# Design review: a nanobody against a Stenotrophomonas BON domain-containing protein

Target, a BON domain-containing protein from Stenotrophomonas: MKAARSWVLCGGWLWGLSAASPLQAQEPPAPPQAPVPGQMGDAWITTRIRAALVPLQRDGNADVRVSTTEGIVTLEGAVDSRITYDQVVELAGRVKGVRGVDAQALQTGAIAPHP

Starting nanobody, numbered sequentially along the chain: QVQLVESGGGLVQTGDSLRLSCAASGRPIVFNYMGWFRQAPGKERELVAAIRTFDGRTYYADFAKGRFTISRDNAKNMLYLRMSSLKPEDTAVYYCAAGNFGGDPLKPEDAAYWGQGTQVTVSS

Backbone model:
Amino acid sequence: MKAARSWVLCGGWLWGLSAASPLQAQEPPAPPQAPVPGQMGDAWITTRIRAALVPLQRDGNADVRVSTTEGIVTLEGAVDSRITYDQVVELAGRVKGVRGVDAQALQTGAIAPHP
Amino acid sequence: QVQLVESGGGLVQTGDSLRLSCAASGRPIVFNYMGWFRQAPGKERELVAAIRTFDGRTYYADFAKGRFTISRDNAKNMLYLRMSSLKPEDTAVYYCAAGNFGGDPLKPEDAAYWGQGTQVTVSS
């Protein structure tokens, strides 16, 4: 199960001493920080899904809002057909970290985002 | 939260049939696949059958082919496993599972959600 991260216990893998990091150095050329799993990962998931949907929205096949909470993606809006509906749900579910897709508020039918 | 709840388990005799049901309750999530896994005492959890949501493709373990049928009612968000010609070696706890598109339906470690399990016992 989990166990093997930063552990310095046993496992024959290097323990102990391994991590210490050579260096002190450790690591650092890294950006400020990675998103925390869960809440911060949700923002990455949302961004990736929105990017994946751009072609469909640009072409008028979909008008979909995306949000993510604890790995569950919520899709709201409209798509032009059942085929597009399935495409949108699949695109969302494909993103790493997604645990499921709530598409109850995603409807098929005419897309008329006119004011 | 999403919860998967199994039902339909019980004690039956060799040769009997049994239908397991799995209800997904709570938030109405569209999963990429759902499936049934089982675990007998002292053994690893293993695939029984799985079904993909969007194309309906099914996967069966060799021991299940010809005896078990997986099906799904998308309108009710229910998953079923009809088991026939049951044998004592089918005795196990049966678990409902669901996963996203990136998961492998054949691998228990890829599932995102699990039920609590329902006991099936087949006596000879």
């Amino acid at each position: 199960m989990k166990a093997a991260r930063s552990w310095v216990l046993c496992g024959g893998w290097l323990w102990g001493l391994s991590a210490a990091s050579p260096l002190q150095a450790q690591e650092p050329p890294a950006p400020p920080q990675a998103p925390v799993p869960g809440q911060m990962g949700d923002a990455w998931i949302t961004t990736r899904i929105r990017a994946a949907l751009v072609p469909l929205q640009r072409d008028g096949n979909a008008d979909v809002r995306v949000s993510t909470t604890e790995g569950i993606v919520t899709l709201e809006g409209a798509v032009d057909s059942r085929i597009t509906y399935d495409q949108v749900v699949e695109l969302a579910g494909r993103v790493k970290g997604v645990r499921g897709v709530d598409a109850q508020a995603l409807q098929t039918g005419a897309i008329a985002p006119h004011p | 939260q999403v919860q998967l709840v199994e039902s339909g388990g019980g004690l039956v005799q060799t040769g009997d049939s049994l239908r397991l049901s799995c209800a997904a309750s709570g938030r109405p999530i569209v999963f990429n696949y759902m499936g049934w896994f089982r675990q007998a005492p002292g053994k690893e959890r293993e695939l029984v059958a799985a079904i993909r949501t969007f194309d309906g493709r099914t996967y069966y373990a060799d021991f299940a082919k010809g005896r078990f049928t997986i099906s799904r009612d998308n309108a009710k968000n229910m998953l079923y496993l009809r088991m026939s010609s049951l044998k004592p070696e089918d005795t196990a706890v049966y678990y409902c599972a669901a996963g996203n598109f990136g998961g492998d339906p054949l691998k228990p470690e890829d599932a995102a959600y699990w039920g609590q399990g329902t006991q099936v016992t087949v006596s000879s």

All structures and binding outcomes here are computed predictions, not measurements.

## CDR1 and CDR3 along target residues 98 to 102

Round 1 puts tyrosine in place of Phe31 in the binder's CDR1. The predicted consequence is weaker binding than that of the starting design, which serves as the reference until a variant improves on it. Phe31 only grazes target Arg99. With the added hydroxyl the nanobody cannot be placed reliably, a loss that so light a contact does not explain.

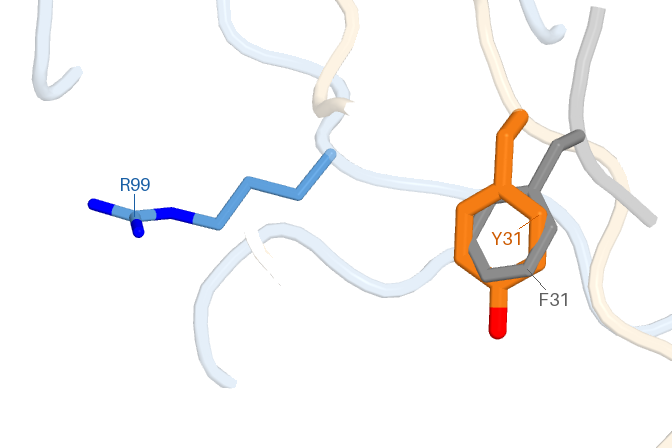
Tyrosine in place of Phe31 near target Arg99, with the old side chain gray, the new one orange and the target blue. These views use one predicted model apiece and draw its polar contacts as dashes; the discussion ignores those that don't recur across predictions.

Round 2 combines leucine in place of Asn32 in CDR1 with aspartate in place of Ala112 in CDR3, and this variant's predicted binding is weaker than the reference's. Asn32 has no stable partner in the reference, while Ala112 rests against target Arg99. The variant yields no dependable pose, and neither mutation can be blamed alone.

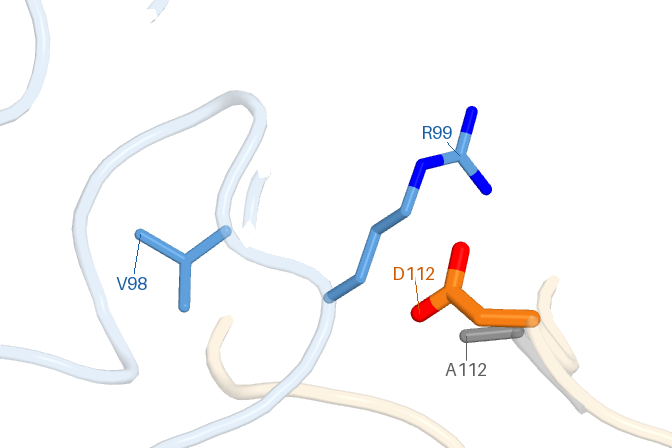
Aspartate in place of Ala112, overlaid on the reference pose beside target Val98 and Arg99.

Round 3 pairs leucine in place of Ile29 in CDR1 with aspartate in place of Ala112. The modelled interface is likely far better than that of the reference. Leu29 covers the same target strand residues as isoleucine did: Ile72, Gly100, Val101 and Asp102. Asp112 still lies against target Arg99, now offering an opposite charge.

The pose shifts, bringing binder Phe31 onto target Gly100, Asn32 onto target Gly93 and Phe54 onto target Glu90. In exchange, binder Arg27 leaves target Ile72, Phe101 leaves target Glu90, and Asn100 loses its hydrogen bond to the target backbone at Val98. Leucine's different branching and the complementary charge may both help, but their effects are not separated. Both mutations carry forward in the new reference.

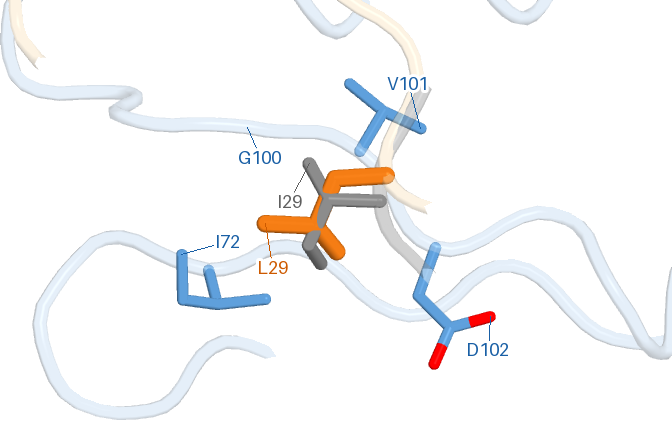
Leucine in place of Ile29, with target Ile72, Gly100, Val101 and Asp102.

## CDR2 and CDR3 near the target helix and adjoining loop

Round 4 places serine in place of Arg52 in CDR2. The expected consequence is greatly weakened binding. Arg52 makes no lasting contact with the target, so direct contacts do not explain why the variant lacks a reliable pose. The long, charged side chain may support the binder's own loops.

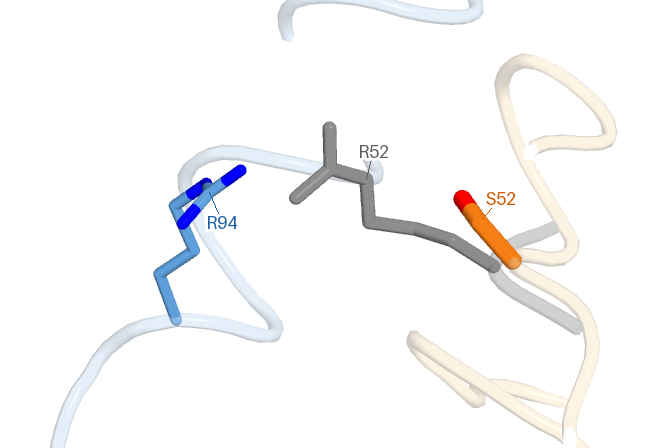
Serine in place of Arg52, overlaid on the reference pose with target Arg94.

Round 5 assesses histidine in place of Asn100 in CDR3, and computed binding is far weaker than the reference's. Binder Asn100 sits against target Gly93 and Val98 and hydrogen bonds to the backbone of target Arg99. No convincing pose emerges with histidine, whose ring may be too bulky for a space that suits a small amide.

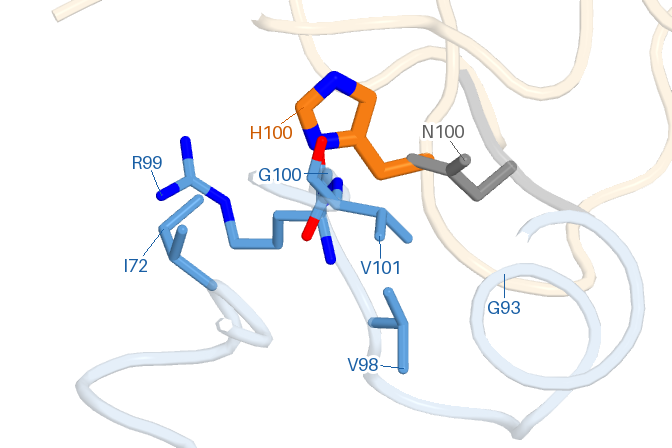
Histidine in place of Asn100, overlaid on the reference pose among target Ile72, Gly93, Val98, Arg99, Gly100 and Val101.

In round 6, with lysine in place of Asn100, the predicted interface is likely far worse than that of the reference. Again the nanobody has no trustworthy placement. Lysine removes the amide and would bring a long, positive side chain near target Arg99. Together, the two replacements suggest that this position needs a compact residue.

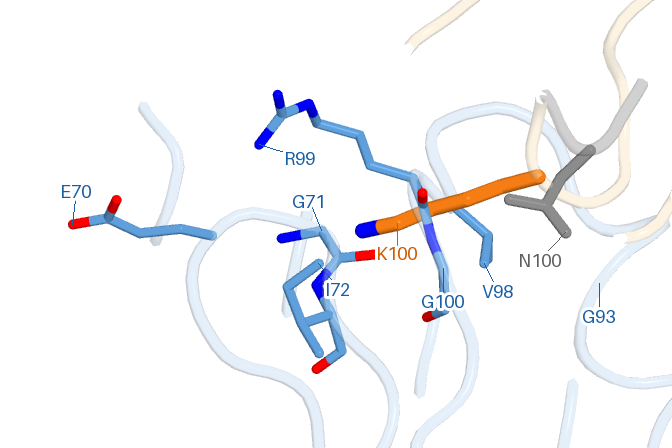
Lysine in place of Asn100, overlaid on the reference pose with target residues including Ile72, Gly93, Val98 and Arg99.

## The charged contacts at target Arg99 and Asp102

Round 7 introduces histidine in place of Asn32 and, in CDR3, arginine in place of Tyr113. The predicted result is much weaker binding. In the reference, Asn32 touches target Gly93 and hydrogen bonds to the backbone of target Glu90, whereas histidine holds no stable contact. Tyr113 lies against target Arg99, so arginine there brings two positive charges together.

Binder Asn100 also trades its backbone partner, target Arg99, for Gly93 and Val98, and Leu29 loses target Gly100. Charge repulsion and the lost helix contact are both plausible causes.

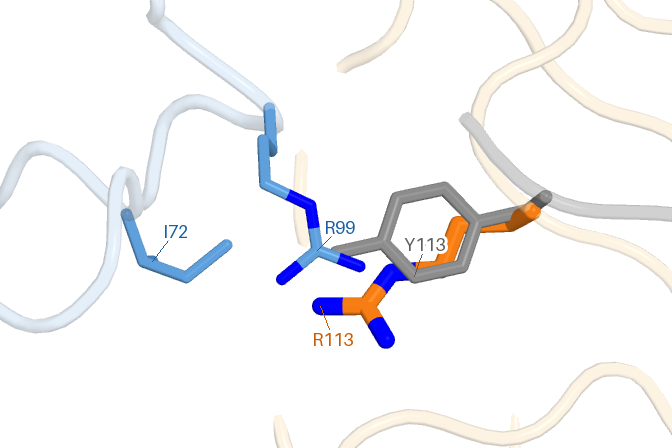
Arginine in place of Tyr113, with target Ile72 and Arg99.

The round 8 variant has glutamate in place of Arg27 and histidine in place of Phe31, both in CDR1, and its modelled binding is far weaker than the reference's. Arg27 forms a salt bridge with target Asp102 and a hydrogen bond to target Thr74, while Phe31 covers target Gly100. The variant cannot be positioned with confidence. Glutamate would probably repel Asp102, though the more polar ring at position 31 may also contribute.

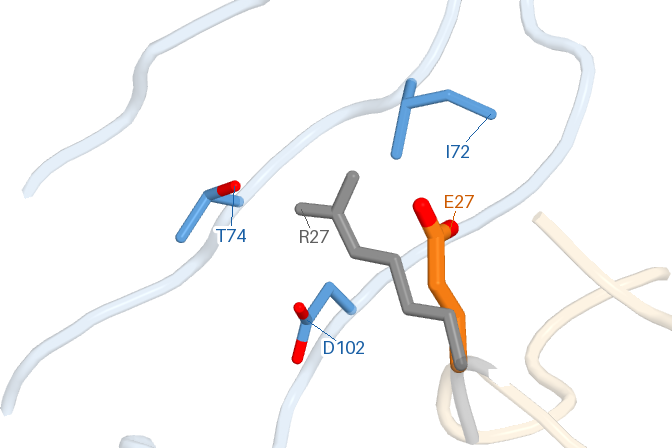
Glutamate in place of Arg27, overlaid on the reference pose with target Ile72, Thr74 and Asp102.

Round 9, glutamine in place of Asp112, gives a computed interface that is likely worse than that of the reference. Aspartate sits against target Arg99, but glutamine only brushes that residue and Val98. Binder Asn100 also loses its contact with Val98 and its hydrogen bond to the Arg99 backbone. This single mutation suggests that a short, acidic side chain holds CDR3 to the target loop better than a longer, neutral one.

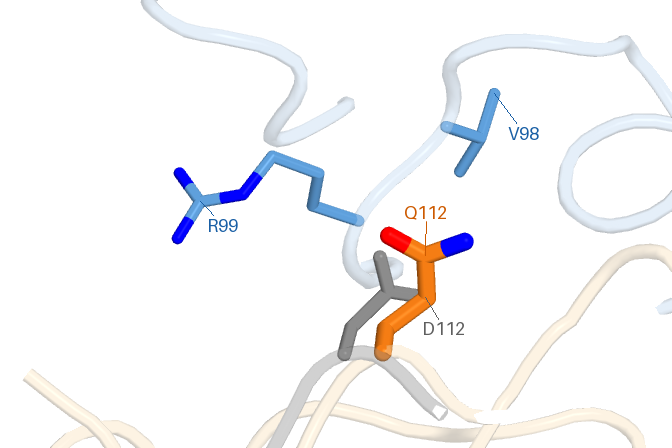
Glutamine in place of Asp112, with target Val98 and Arg99.

## CDR1 and CDR2 across the target strands and helix

Round 10 puts arginine in place of Leu29, with sharply weakened binding as the predicted consequence. Leu29 nestles against target Ile72 and the strand from Gly100 to Asp102, and no reliable pose remains with arginine. Burying a long, charged group there probably costs more than any attraction to Asp102 could repay.

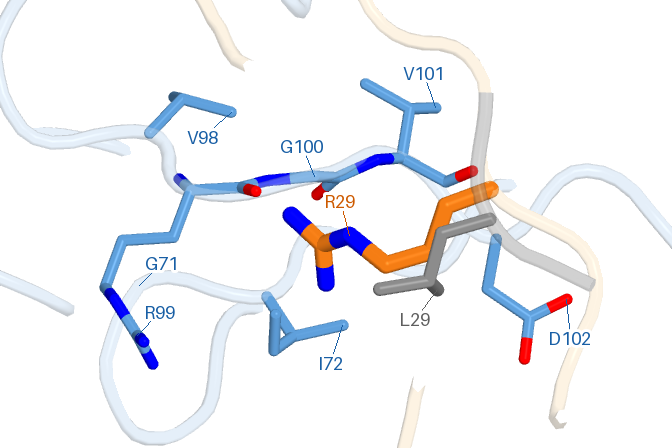
Arginine in place of Leu29, overlaid on the reference pose with target residues including Ile72, Gly100, Val101 and Asp102.

Round 11 examines isoleucine in place of both Leu29 and Asn32, and binding is expected to be far weaker than the reference's. Ile29 keeps target Ile72 and Gly100 but loses Val101 and Asp102. Ile32 touches target Gly93 and Val98, without asparagine's hydrogen bond to the helix.

The pose shifts, separating binder Val30 from target Val89, Phe31 from target Gly100 and Phe54 from target Asp86. A new salt bridge from Asp112 to target Arg99 does not compensate. Branching close to the backbone may fit poorly at either mutated position.

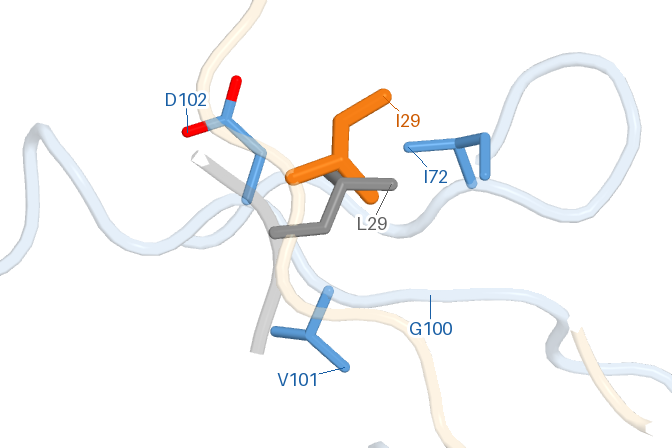
Isoleucine in place of Leu29, with target Ile72, Gly100, Val101 and Asp102.

Round 12 has threonine in place of Arg27 and, in CDR2, serine in place of Phe54. Its predicted interface is likely far worse than that of the reference, and its pose is uncertain. Threonine cannot reproduce the salt bridge to target Asp102, and serine lacks the broad ring that lies across Asp86, Val89 and Glu90 of the target helix. Either loss could account for the result.

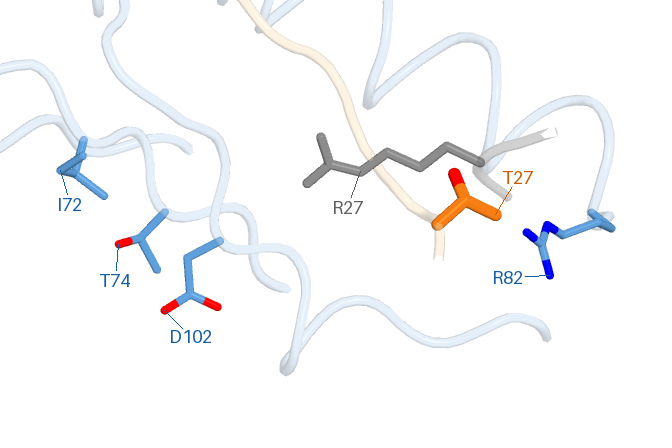
Threonine in place of Arg27, with target Ile72, Thr74, Arg82 and Asp102.

Round 13 brings alanine in place of Asn32 and aspartate in place of Phe54. The computed consequence is greatly weakened binding. Both original residues touch the target helix, and neither replacement keeps a stable contact. The pose shifts, with binder Leu29 and Phe31 both leaving target Gly100. Aspartate may be repelled by target Asp86 and Glu90, and alanine may be too short to reach the helix.

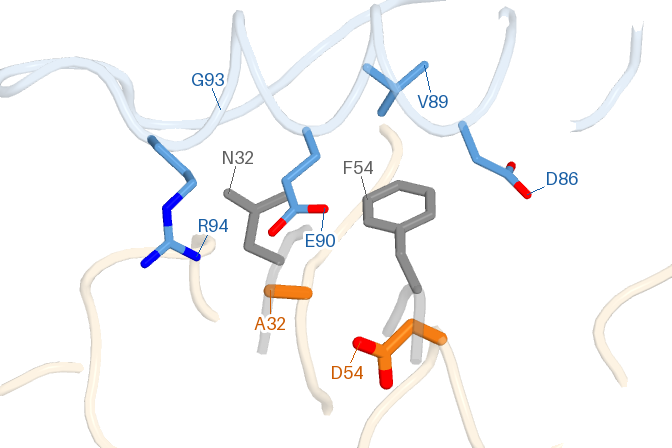
Aspartate in place of Phe54 and alanine in place of Asn32, with target Asp86, Val89, Glu90, Gly93 and Arg94.

Under review in round 14 are leucine in place of Pro28 and lysine in place of Leu29, and predicted binding is far weaker than the reference's. Pro28 rests on target loop residue Gln104 and may stiffen CDR1, while Leu29 covers the strands. The variant has no dependable pose. This fits the poor tolerance for charge at position 29 seen in round 10, although losing proline may matter too.

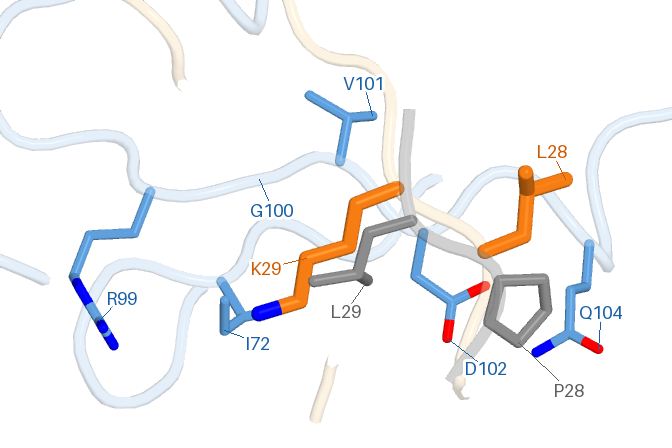
Lysine in place of Leu29 and leucine in place of Pro28, overlaid on the reference pose with target Ile72, Arg99 to Asp102, and Gln104.

For round 15, arginine in place of Leu29 with tyrosine in place of Asn32, the modelled interface is likely far worse than that of the reference. The mutations replace a strand contact and a helix contact at once, and no credible placement results. Arginine alone is already very damaging in the predictions, so this says little about tyrosine.

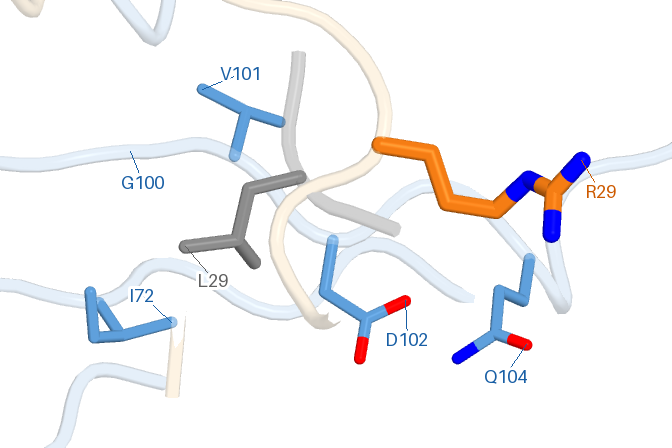
Arginine in place of Leu29, overlaid on the reference pose with target Ile72, Gly100, Val101, Asp102 and Gln104.

Round 16 puts leucine in place of Asn32 alone. The predicted consequence is strengthened binding, and the variant becomes the reference. Leucine gives up the hydrogen bond to the backbone of target Glu90 and instead lies along Glu90, Gly93 and Arg94. Binder Asn100 loses its hydrogen bond to the backbone of target Arg99.

Glycine leaves an opening on a helix surface, and leucine plausibly fills it between the aliphatic parts of the neighbouring side chains. The same leucine, also alongside Asp112, fares worse in round 2, where position 29 is isoleucine. That is the only difference between the two variants, so the benefit appears to depend on Leu29, perhaps through the shifted pose.

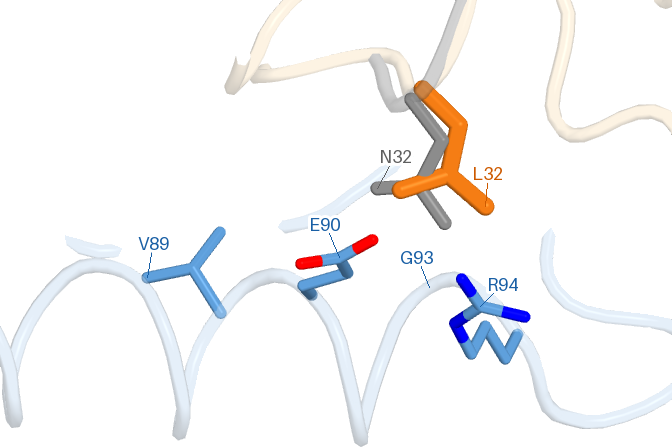
Leucine in place of Asn32, with target Val89, Glu90, Gly93 and Arg94.

## The whole interface

The best design overall comes from round 16 and is predicted to bind far better than the starting nanobody. It carries leucine in place of Ile29, leucine in place of Asn32 and aspartate in place of Ala112.

Final sequence: QVQLVESGGGLVQTGDSLRLSCAASGRPLVFLYMGWFRQAPGKERELVAAIRTFDGRTYYADFAKGRFTISRDNAKNMLYLRMSSLKPEDTAVYYCAAGNFGGDPLKPEDADYWGQGTQVTVSS

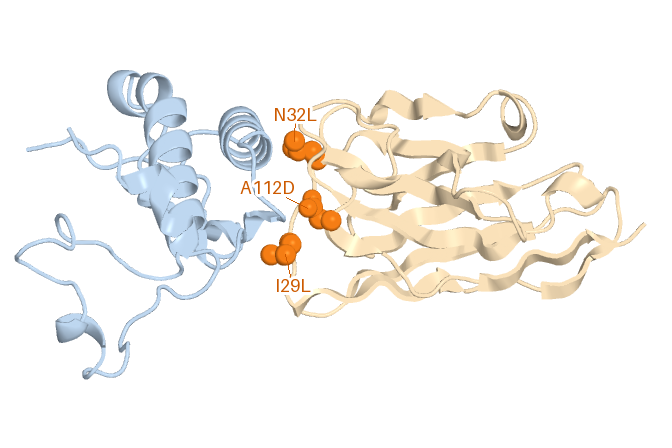
The final complex, with the target pale blue, the binder pale orange and the side chains that differ from the start as orange spheres.

On the target strands, the predictions favor leucine at binder position 29, against Ile72 and Gly100 to Asp102. Binder Arg27 pairs with target Asp102 and Thr74, and Pro28 meets target Gln104, though both are only ever mutated alongside another residue. Binder Val30, never mutated, makes a backbone-to-backbone hydrogen bond with target Val101.

On the target helix, they favor nonpolar cover: leucine at binder position 32 over Gly93 and, on the evidence of paired mutations, phenylalanine at 54 over Val89. Around the target's Arg99 loop, they favor a compact asparagine at binder position 100, aspartate at 112 and probably tyrosine at 113, which hydrogen bonds to Arg99 in the final model. Binder Phe31 and Arg52 are worth keeping despite having little or no direct contact.

The predictions disfavor positive charge at binder position 29 and larger side chains at 100. Paired mutations also caution against acidic residues at 27 or 54 and a basic one at 113, each of which would face a like charge on the target.